Engineer: The target is a DUF2789 domain-containing protein from Gammaproteobacteria: METSAHDLNALFAQLGLDNSDDAIEAFLKKQPRLSQVTLLHEASLWTPAQAAFLKEAVEDDADWVDAVNHLDTLMRK

The starting binder is a nanobody: QVQLQESGGGLVQAGGSLRLSCAVSGISVSSYRMYWYRQAPGKQRELVAIITRKGKIGYADSAKGRFTISRDNTKNTVYLQMDNLKPEDTAVYYCNADKSRSNYWGQGTQVTVSS

Here is the predicted structure of the unmutated complex.
């Protein structure tokens, strides 16, 4: 139960995105890789609402930080 | 017992305004990230607006400049002021509260914008 609070599916649901495994895979395939100088929440693909959530989650929310860092890793290669 | 109750929806003509309310009990709105989502028939639920625990506000691109989220800690209520409404804003609007492992949803309120 603890690990489901940190997973990518829950993160995508909170972002207001289709959170099925297939949808997540498709999303990641469509994105250009983030440069090392671009913070995840600063990527141009996010709406301002999504960016605000991601920033607070990684900075101040221990239960979200693992999921956000996982997404960060997947988007950089 | 935590409850989120949306109200203020209805039928409005394009260009009109509505103010949605999310009355909250059992938790403090100042301690949670508060969100508005919307879902039109046949579409994916969309994140419309957020006010974070630290008070940072963000909007979906479709809502920016037209919608305003706010929080009234005295009434323990979150609002979404919606101005210059368009038919594409037609959806059920949901309030959500999120903090760590606590995640609570309201039942939604229908907004219908006629042309």
């Amino acid at each position: 139960m603890e690990t489901s609070a940190h997973d990518l599916n829950a993160l995508f649901a909170q972002l207001g995105l289709d959170n099925s495994d297939d949808a997540i895979e498709a999303f990641l395939k469509k994105q250009p890789r983030l440069s090392q100088v671009t913070l995840l929440h600063e990527a141009s693909l996010w709406t301002p609402a999504q960016a605000a959530f991601l920033k607070e989650a990684v900075e101040d929310d221990a239960d979200w930080v693992d999921a956000v860092n996982h997404l960060d890793t997947l988007m950089r290669k | 017992q935590v409850q989120l109750q949306e109200s203020g929806g209805g039928l409005v003509q394009a260009g009109g305004s509505l103010r949605l309310s999310c009355a909250v009990s059992g938790i403090s709105v100042s301690s949670y990230r508060m969100y508005w989502y919307r879902q039109a028939p046949g579409k994916q639920r969309e994140l419309v607006a957020i006010i974070t625990r630290k008070g940072k506000i963000g909007y979906a691109d479709s809502a920016k400049g037209r919608f305003t989220i706010s929080r009234d800690n005295t009434k323990n209520t979150v609002y979404l002021q919606m101005d210059n409404l368009k038919p594409e804003d037609t959806a059920v609007y949901y309030c959500n509260a999120d903090k760590s492992r606590s995640n609570y949803w309201g039942q939604g309120t229908q907004v219908t914008v006629s042309s």

Where do they meet?

Analyst: Mostly on the target's helices, around Q14, a hydrophobic patch of A49, A52 and F53, and an acidic stretch of E56, D60, D61 and D63. All three binder CDR loops and some framework residues take part. Numbering is sequential along each chain, not an antibody scheme. Structures and binding effects alike are computed, not measured, and may be mistaken.

Engineer: In the binder's CDR2, K56 rests against target A52, and Y59 shares a backbone hydrogen bond with target A49. What do K56->E and Y59->N do?

Analyst: This mutant is predicted to bind more tightly and becomes the template, the design that further replacements build on. Binder E56 forms a salt bridge with target K55, N59 keeps the backbone bond, and binder D61 now meets target T47. Placing an opposite charge beside K55 plausibly helps, though neither replacement is tested alone.

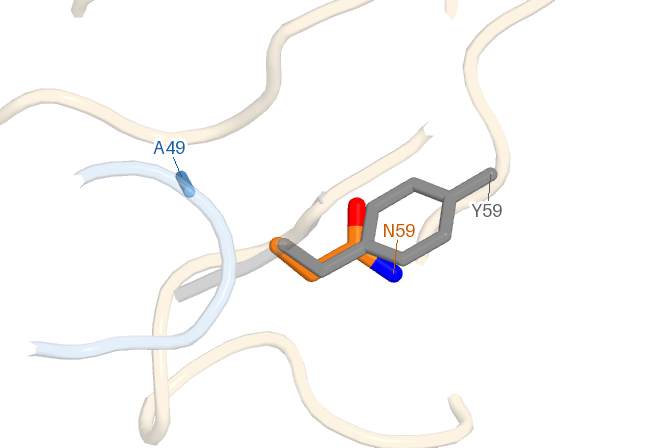
Y59->N beside target A49, with the old side chain gray, the new one orange and the target blue. The close-ups each come from a single predicted structure, whose polar contacts are dashed; some don't hold up in repeat predictions, and the text doesn't count them.

Engineer: Binder I50 covers target A49, A52 and F53, while S100 grazes target D63. What about I50->K with S100->T?

Analyst: The pair is predicted to bind far more weakly than the template, with no reliable pose. Burying a lysine's charge against that hydrophobic patch is a likely cost.

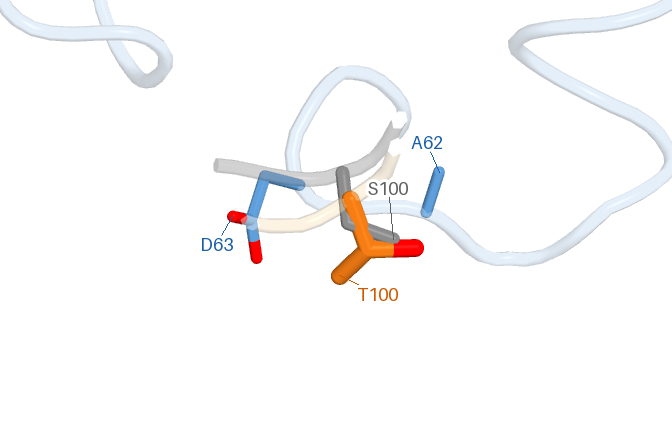
S100->T, overlaid on the template's pose, near target A62 and D63.

Engineer: And R33->G with R53->T? Both arginines pair with target E56; R33, in CDR1, also lies against target F53, and R53 pairs with target D60.

Analyst: This mutant is predicted to bind more weakly. G33 hardly reaches target E56, while T53 hydrogen-bonds to it through backbone and side chain. Binder T52 loses its bond to that glutamate, and Y35 its packing on target Q14. Neutral contacts probably cannot replace the salt bridges to this acidic surface.

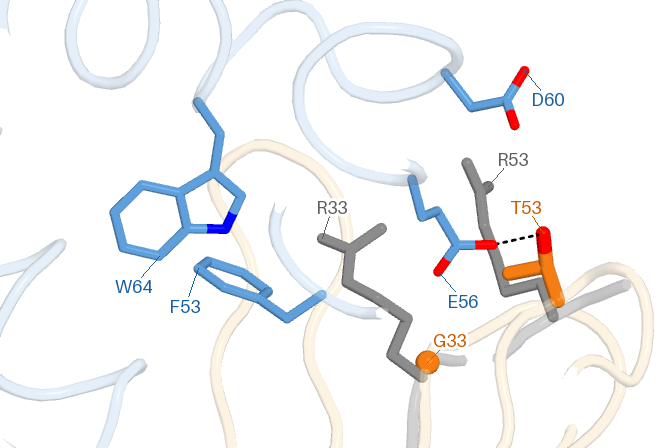
R53->T and R33->G with target F53, E56, D60 and W64.

Engineer: Take R33->M, T52->R, N59->H and R101->Q. Besides the R33 and N59 contacts, T52 sits against target A52 and hydrogen-bonds to target E56, and R101 pairs with target D63.

Analyst: Together they are predicted to bind far more weakly, and no trustworthy complex emerges. Lost salt bridges and crowding at binder position 52 could both contribute.

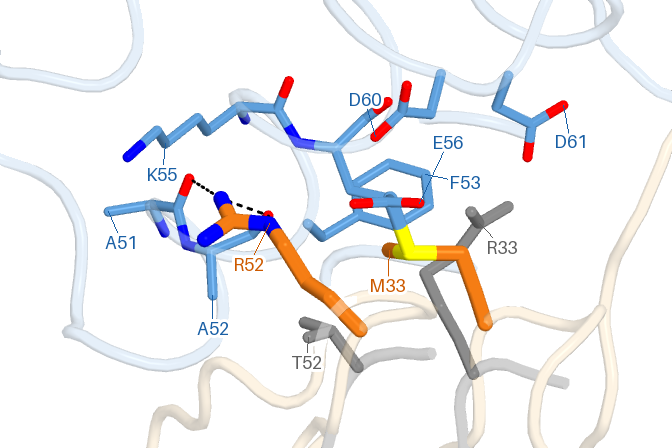
T52->R and R33->M among target A52, F53, K55, E56 and D60.

Engineer: What about just T52->Q and N59->R, at the positions touching target A52, E56 and A49?

Analyst: The prediction is that it binds far more weakly, without a clear pose. Binder position 59 bonds through its backbone, so I suspect the longer side chain at 52 fits poorly, though arginine may share the blame.

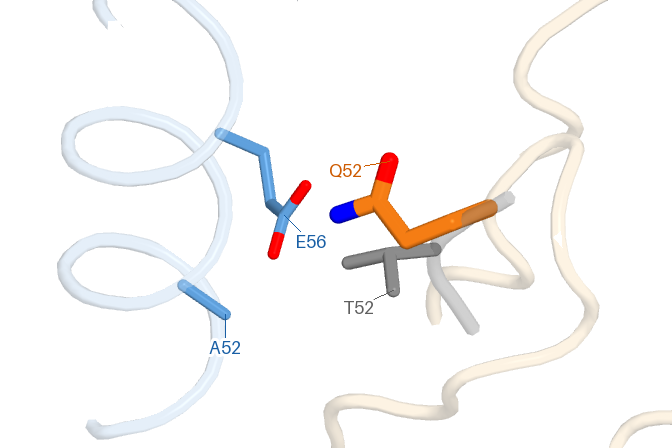
T52->Q beside target A52 and E56.

Engineer: Consider R33->E, Y35->A, E56->D and G58->D. R33 pairs with target E56, Y35 lies across target Q14 and F53, binder E56 pairs with target K55, and G58 skims target P48 and A49.

Analyst: That set is predicted to bind far more weakly. Its placement is uncertain, but E33 would face a like charge, and alanine would remove an aromatic ring from the interface.

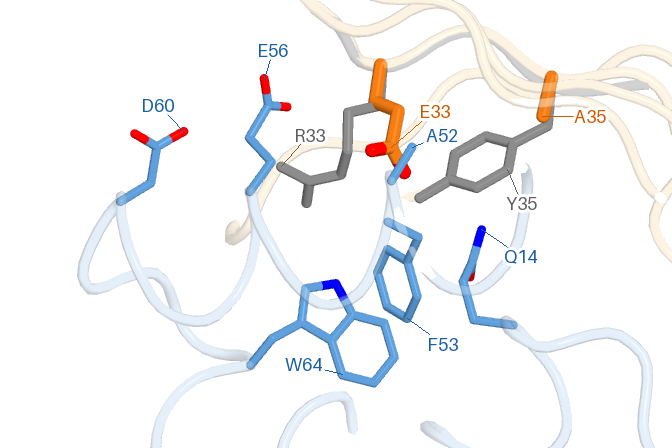
R33->E and Y35->A, overlaid on the template's pose, with target Q14, F53 and E56.

Engineer: How about I50->T, N96->Q, D98->G and R101->P? I50 covers the hydrophobic patch; in CDR3, N96 hydrogen-bonds to target Q14, D98 to target W64, and R101 to target D63.

Analyst: This mutant is predicted to bind far more weakly and has no dependable pose. Threonine offers less hydrophobic surface, while glycine and proline may reshape CDR3.

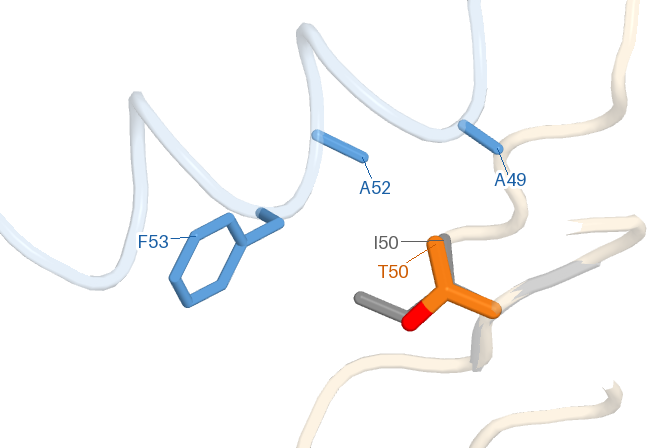
I50->T, overlaid on the template's pose, against target A49, A52 and F53.

Engineer: And R33->T, T52->K, G58->Y and D98->Y? R33 and T52 hold target E56, G58 is near target P48, and D98 touches target Q14 and W64.

Analyst: The combination is predicted to bind far more weakly, with its position unresolved. Three larger side chains may crowd the interface just as the R33 salt bridge disappears.

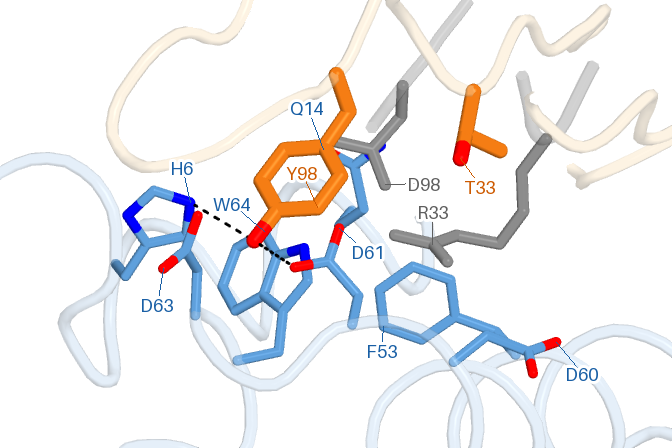
D98->Y and R33->T with target Q14, F53, D61 and W64.

Engineer: What of R33->N, Y35->V, N96->T and R101->K? Between them, the old residues contact target Q14, F53, E56 and D63.

Analyst: It is predicted to bind far more weakly, and the modelled pose is unreliable. Lysine preserves the charge at 101, so the smaller side chains facing target F53 and Q14 seem likelier causes.

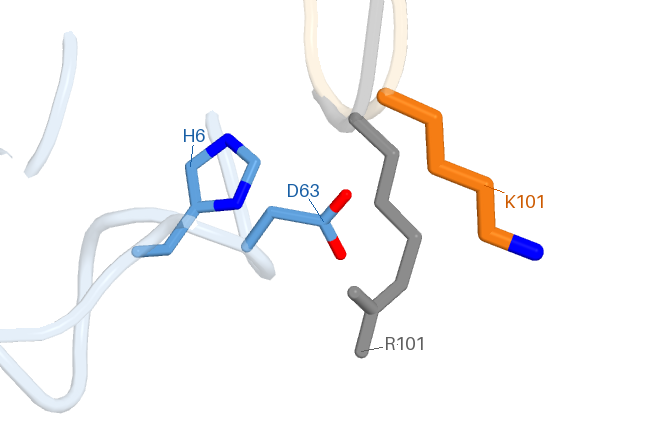
R101->K near target H6 and D63.

Engineer: Take G58->A and D98->E. G58 brushes target P48 and A49; D98 rests against target Q14 and W64, hydrogen-bonding to the latter.

Analyst: This mutant is predicted to bind more tightly, and both replacements enter the template. A58 settles against target P48, and E98 keeps the aspartate's contacts. Yet E98 lies near the like charge of target D61, binder L47 leaves target L15, and salt bridges from R53 to target E56 and from binder E56 to target K55 vanish. The contacts do not readily explain the gain.

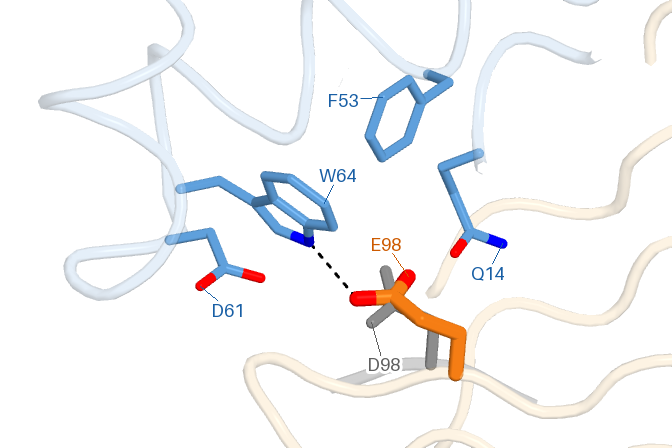
D98->E among target Q14, F53, D61 and W64.

Engineer: What about T52->H, R53->T, K54->N and N103->R? The first three hydrogen-bond to target E56, K54 also pairs with target D60, and N103 bonds to target Q14.

Analyst: Against the new template, it is predicted to bind far more weakly, with no convincing pose. A ring at 52 and two fewer positive charges may disrupt CDR2's fit to the acidic stretch.

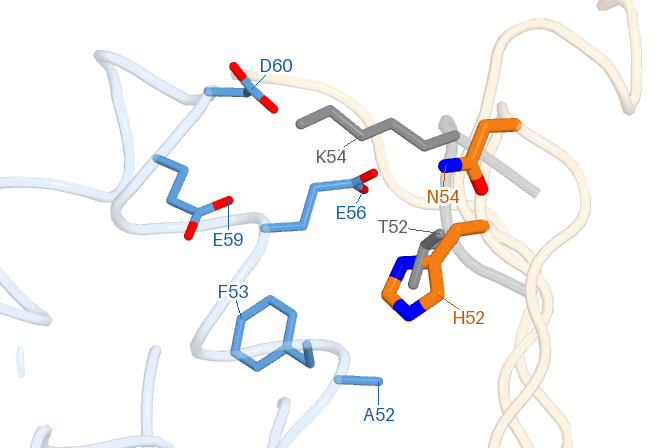
T52->H and K54->N, overlaid on the template's pose, near target A52, E56 and D60.

Engineer: And R33->S with K54->N? R33 now touches target F53 and pairs with target E56 and D61, while K54 pairs with target D60.

Analyst: The pair is predicted to bind far more weakly. S33 hydrogen-bonds to target E56, but N54 only grazes it and T52 loses its bond there. New contacts from I50 to target A52 and from R53 to the backbone of target D60 apparently cannot offset the missing salt bridges.

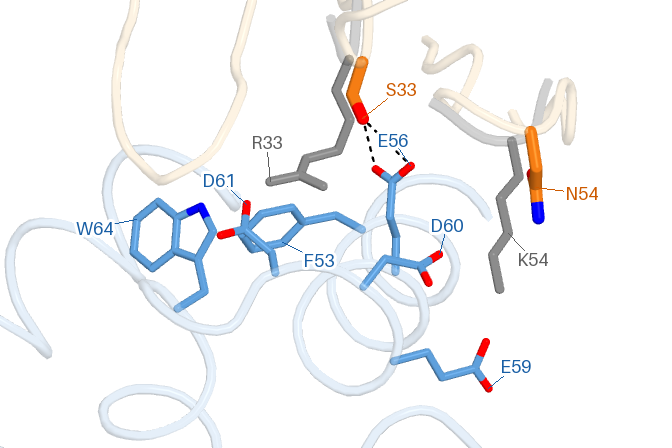
R33->S and K54->N with target F53, E56, D60 and D61.

Engineer: Consider Y35->K, S100->A, R101->W and N103->H. Y35 touches target Q14 and F53, S100 and R101 touch target D63, R101 pairs with target D7, and N103 bonds to target Q14.

Analyst: This set is predicted to bind far more weakly. K35 hydrogen-bonds to target Q14, A100's backbone bonds to target H6, and W101 lies against target A5 and H6. However, H103 scarcely reaches Q14, and binder Y37 and T52 each lose a hydrogen bond. Uncovering target F53 and disturbing the network around Q14 probably outweigh the additions.

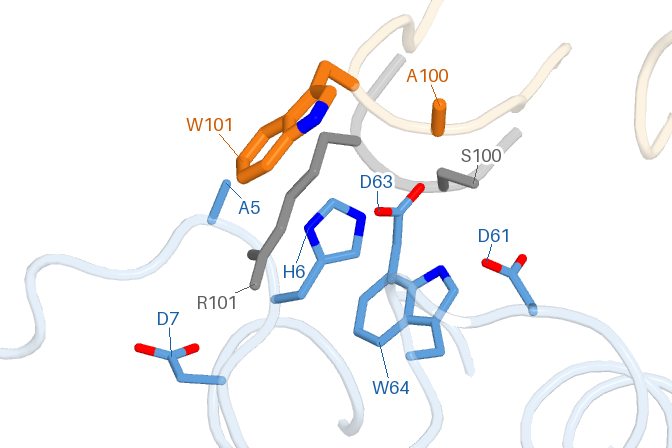
R101->W and S100->A near target A5, H6, D7 and D63.

Engineer: What do T52->N and R53->P do? Both old residues hydrogen-bond to target E56, R53 through its backbone.

Analyst: The mutant is predicted to bind far more weakly and cannot be placed with confidence. Proline has no backbone NH to donate, and asparagine may not fit where threonine does.

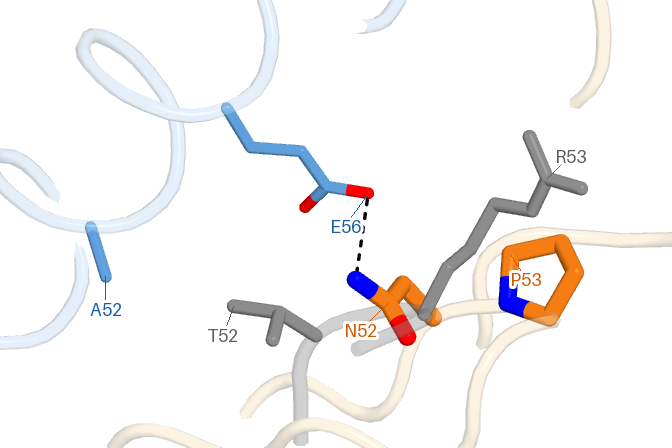
T52->N and R53->P beside target A52 and E56.

Engineer: And R33->I with S100->A? R33 spans target F53, E56 and D61, and S100 rests on target D63.

Analyst: It is predicted to bind far more weakly, leaving no credible pose. Isoleucine could offer hydrophobic contact but no salt bridges, suggesting that charge matters at 33, though S100->A is not separated out.

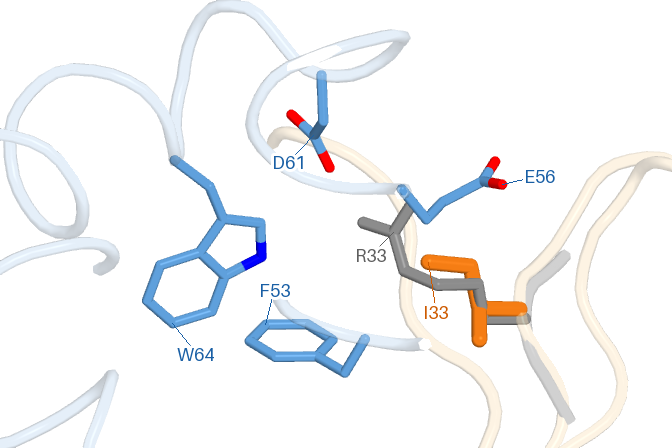
R33->I with target F53, E56, D61 and W64.

Engineer: How about A58->G, N59->Y, K99->W and S102->D? A58 touches target P48, N59 bonds to the backbone of target A49, and K99 and S102 make no lasting contact.

Analyst: This mutant is predicted to bind more tightly and becomes the template, with 58 and 59 back to their starting residues. Y59 keeps the backbone bond, W99 lies across target E56, D60 and D61, and D102 has no steady partner. S100 gains backbone bonds to target H6 and D61, and binder E56 regains target K55, though a few packing contacts go. Tryptophan's broad surface is a plausible contributor, but its effect is not isolated.

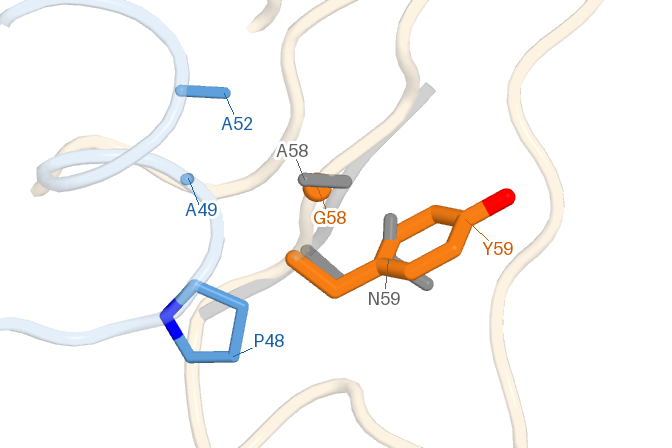
N59->Y and A58->G near target P48, A49 and A52.

Engineer: Take G58->F, W99->H, R101->N and N103->Y. G58 skims target P48 and A49, W99 covers the acidic stretch, R101 pairs with target D63, and N103 bonds to target Q14.

Analyst: Together they are predicted to bind far more weakly, with no settled pose. Rings at 58 and 103 may clash, while the other replacements give up surface and charge.

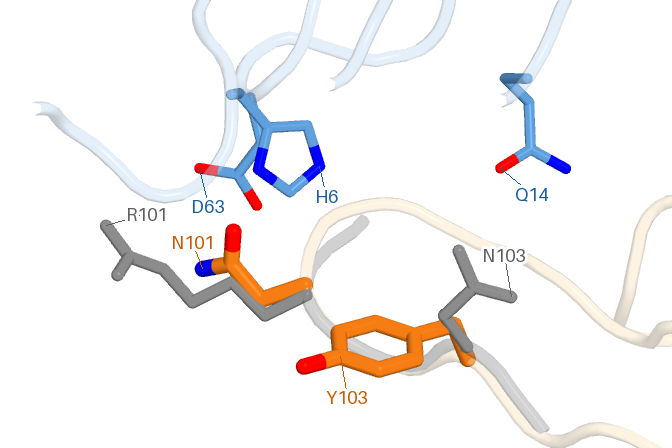
N103->Y and R101->N, overlaid on the template's pose, with target H6, Q14 and D63.

Engineer: What about Y35->T and I50->Y? Both old residues touch target F53; Y35 also bonds to target Q14, and I50 meets target A49.

Analyst: This pair is predicted to bind far more weakly, and its pose is doubtful. A ring at 50 may be too bulky, and seemingly cannot stand in for the one removed at 35.

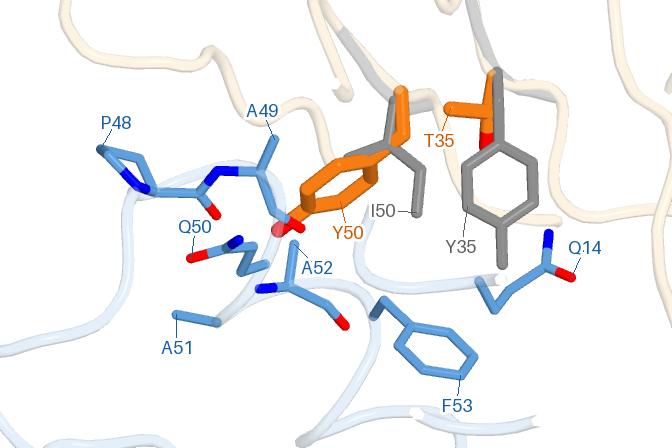
I50->Y and Y35->T, overlaid on the template's pose, with target Q14, A49 and F53.

Engineer: And E56->T, E98->D, W99->K and S100->G? Binder E56 pairs with target K55, E98 touches target Q14 and W64, W99 covers the acidic stretch, and S100 bonds to target H6, D61 and D63.

Analyst: It is predicted to bind more weakly. T56 only brushes target A52, and K99 target D61. D98 keeps the glutamate's contacts, and G100 keeps the backbone bonds but loses target D63. The lost salt bridge and tryptophan packing are likely costs, even though R53 gains a bond to the backbone of target D60.

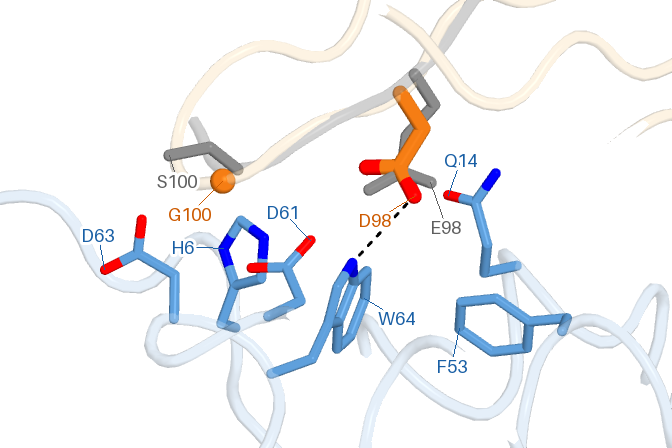
E98->D and S100->G with target H6, Q14, D61, D63 and W64.

Engineer: Which design comes out best?

Analyst: The template carrying K56->E, D98->E, K99->W and S102->D. It is predicted to bind far more tightly than the start, with a confidently modelled interface: QVQLQESGGGLVQAGGSLRLSCAVSGISVSSYRMYWYRQAPGKQRELVAIITRKGEIGYADSAKGRFTISRDNTKNTVYLQMDNLKPEDTAVYYCNAEWSRDNYWGQGTQVTVSS

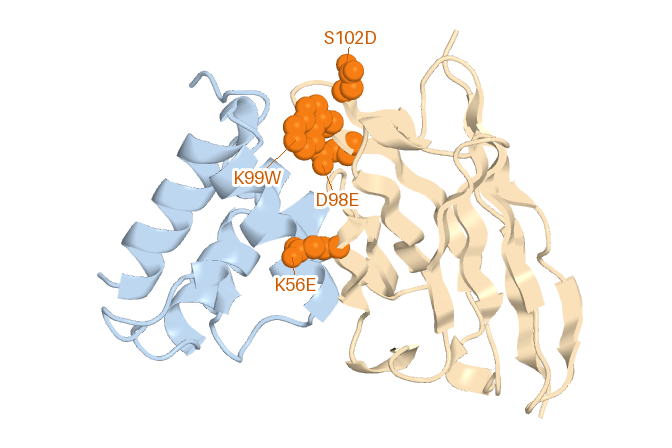
The final complex, with the target pale blue, the binder pale orange and side chains that differ from the start as orange spheres.

Engineer: So what does this target want from a binder?

Analyst: The predictions favor positive side chains at binder 33, 54 and 101 facing the target's acidic stretch, and a glutamate at 56 facing target K55. They favor aromatic Y35 and aliphatic I50 over target F53, and compact T52 with the backbones of 53 and 54 holding target E56. Binder Y35, Y37, N96 and N103 supply hydrogen bonds around target Q14, while E98 meets target W64 and W99 adds broad packing.

They disfavor removing R33 or Y35, enlarging T52, making position 50 polar or bulky, and putting large or charged residues at 58. Every mutant combines replacements, so these preferences are inferences, but each predicted gain leaves R33, Y35, I50 and T52 intact and changes the positions around them.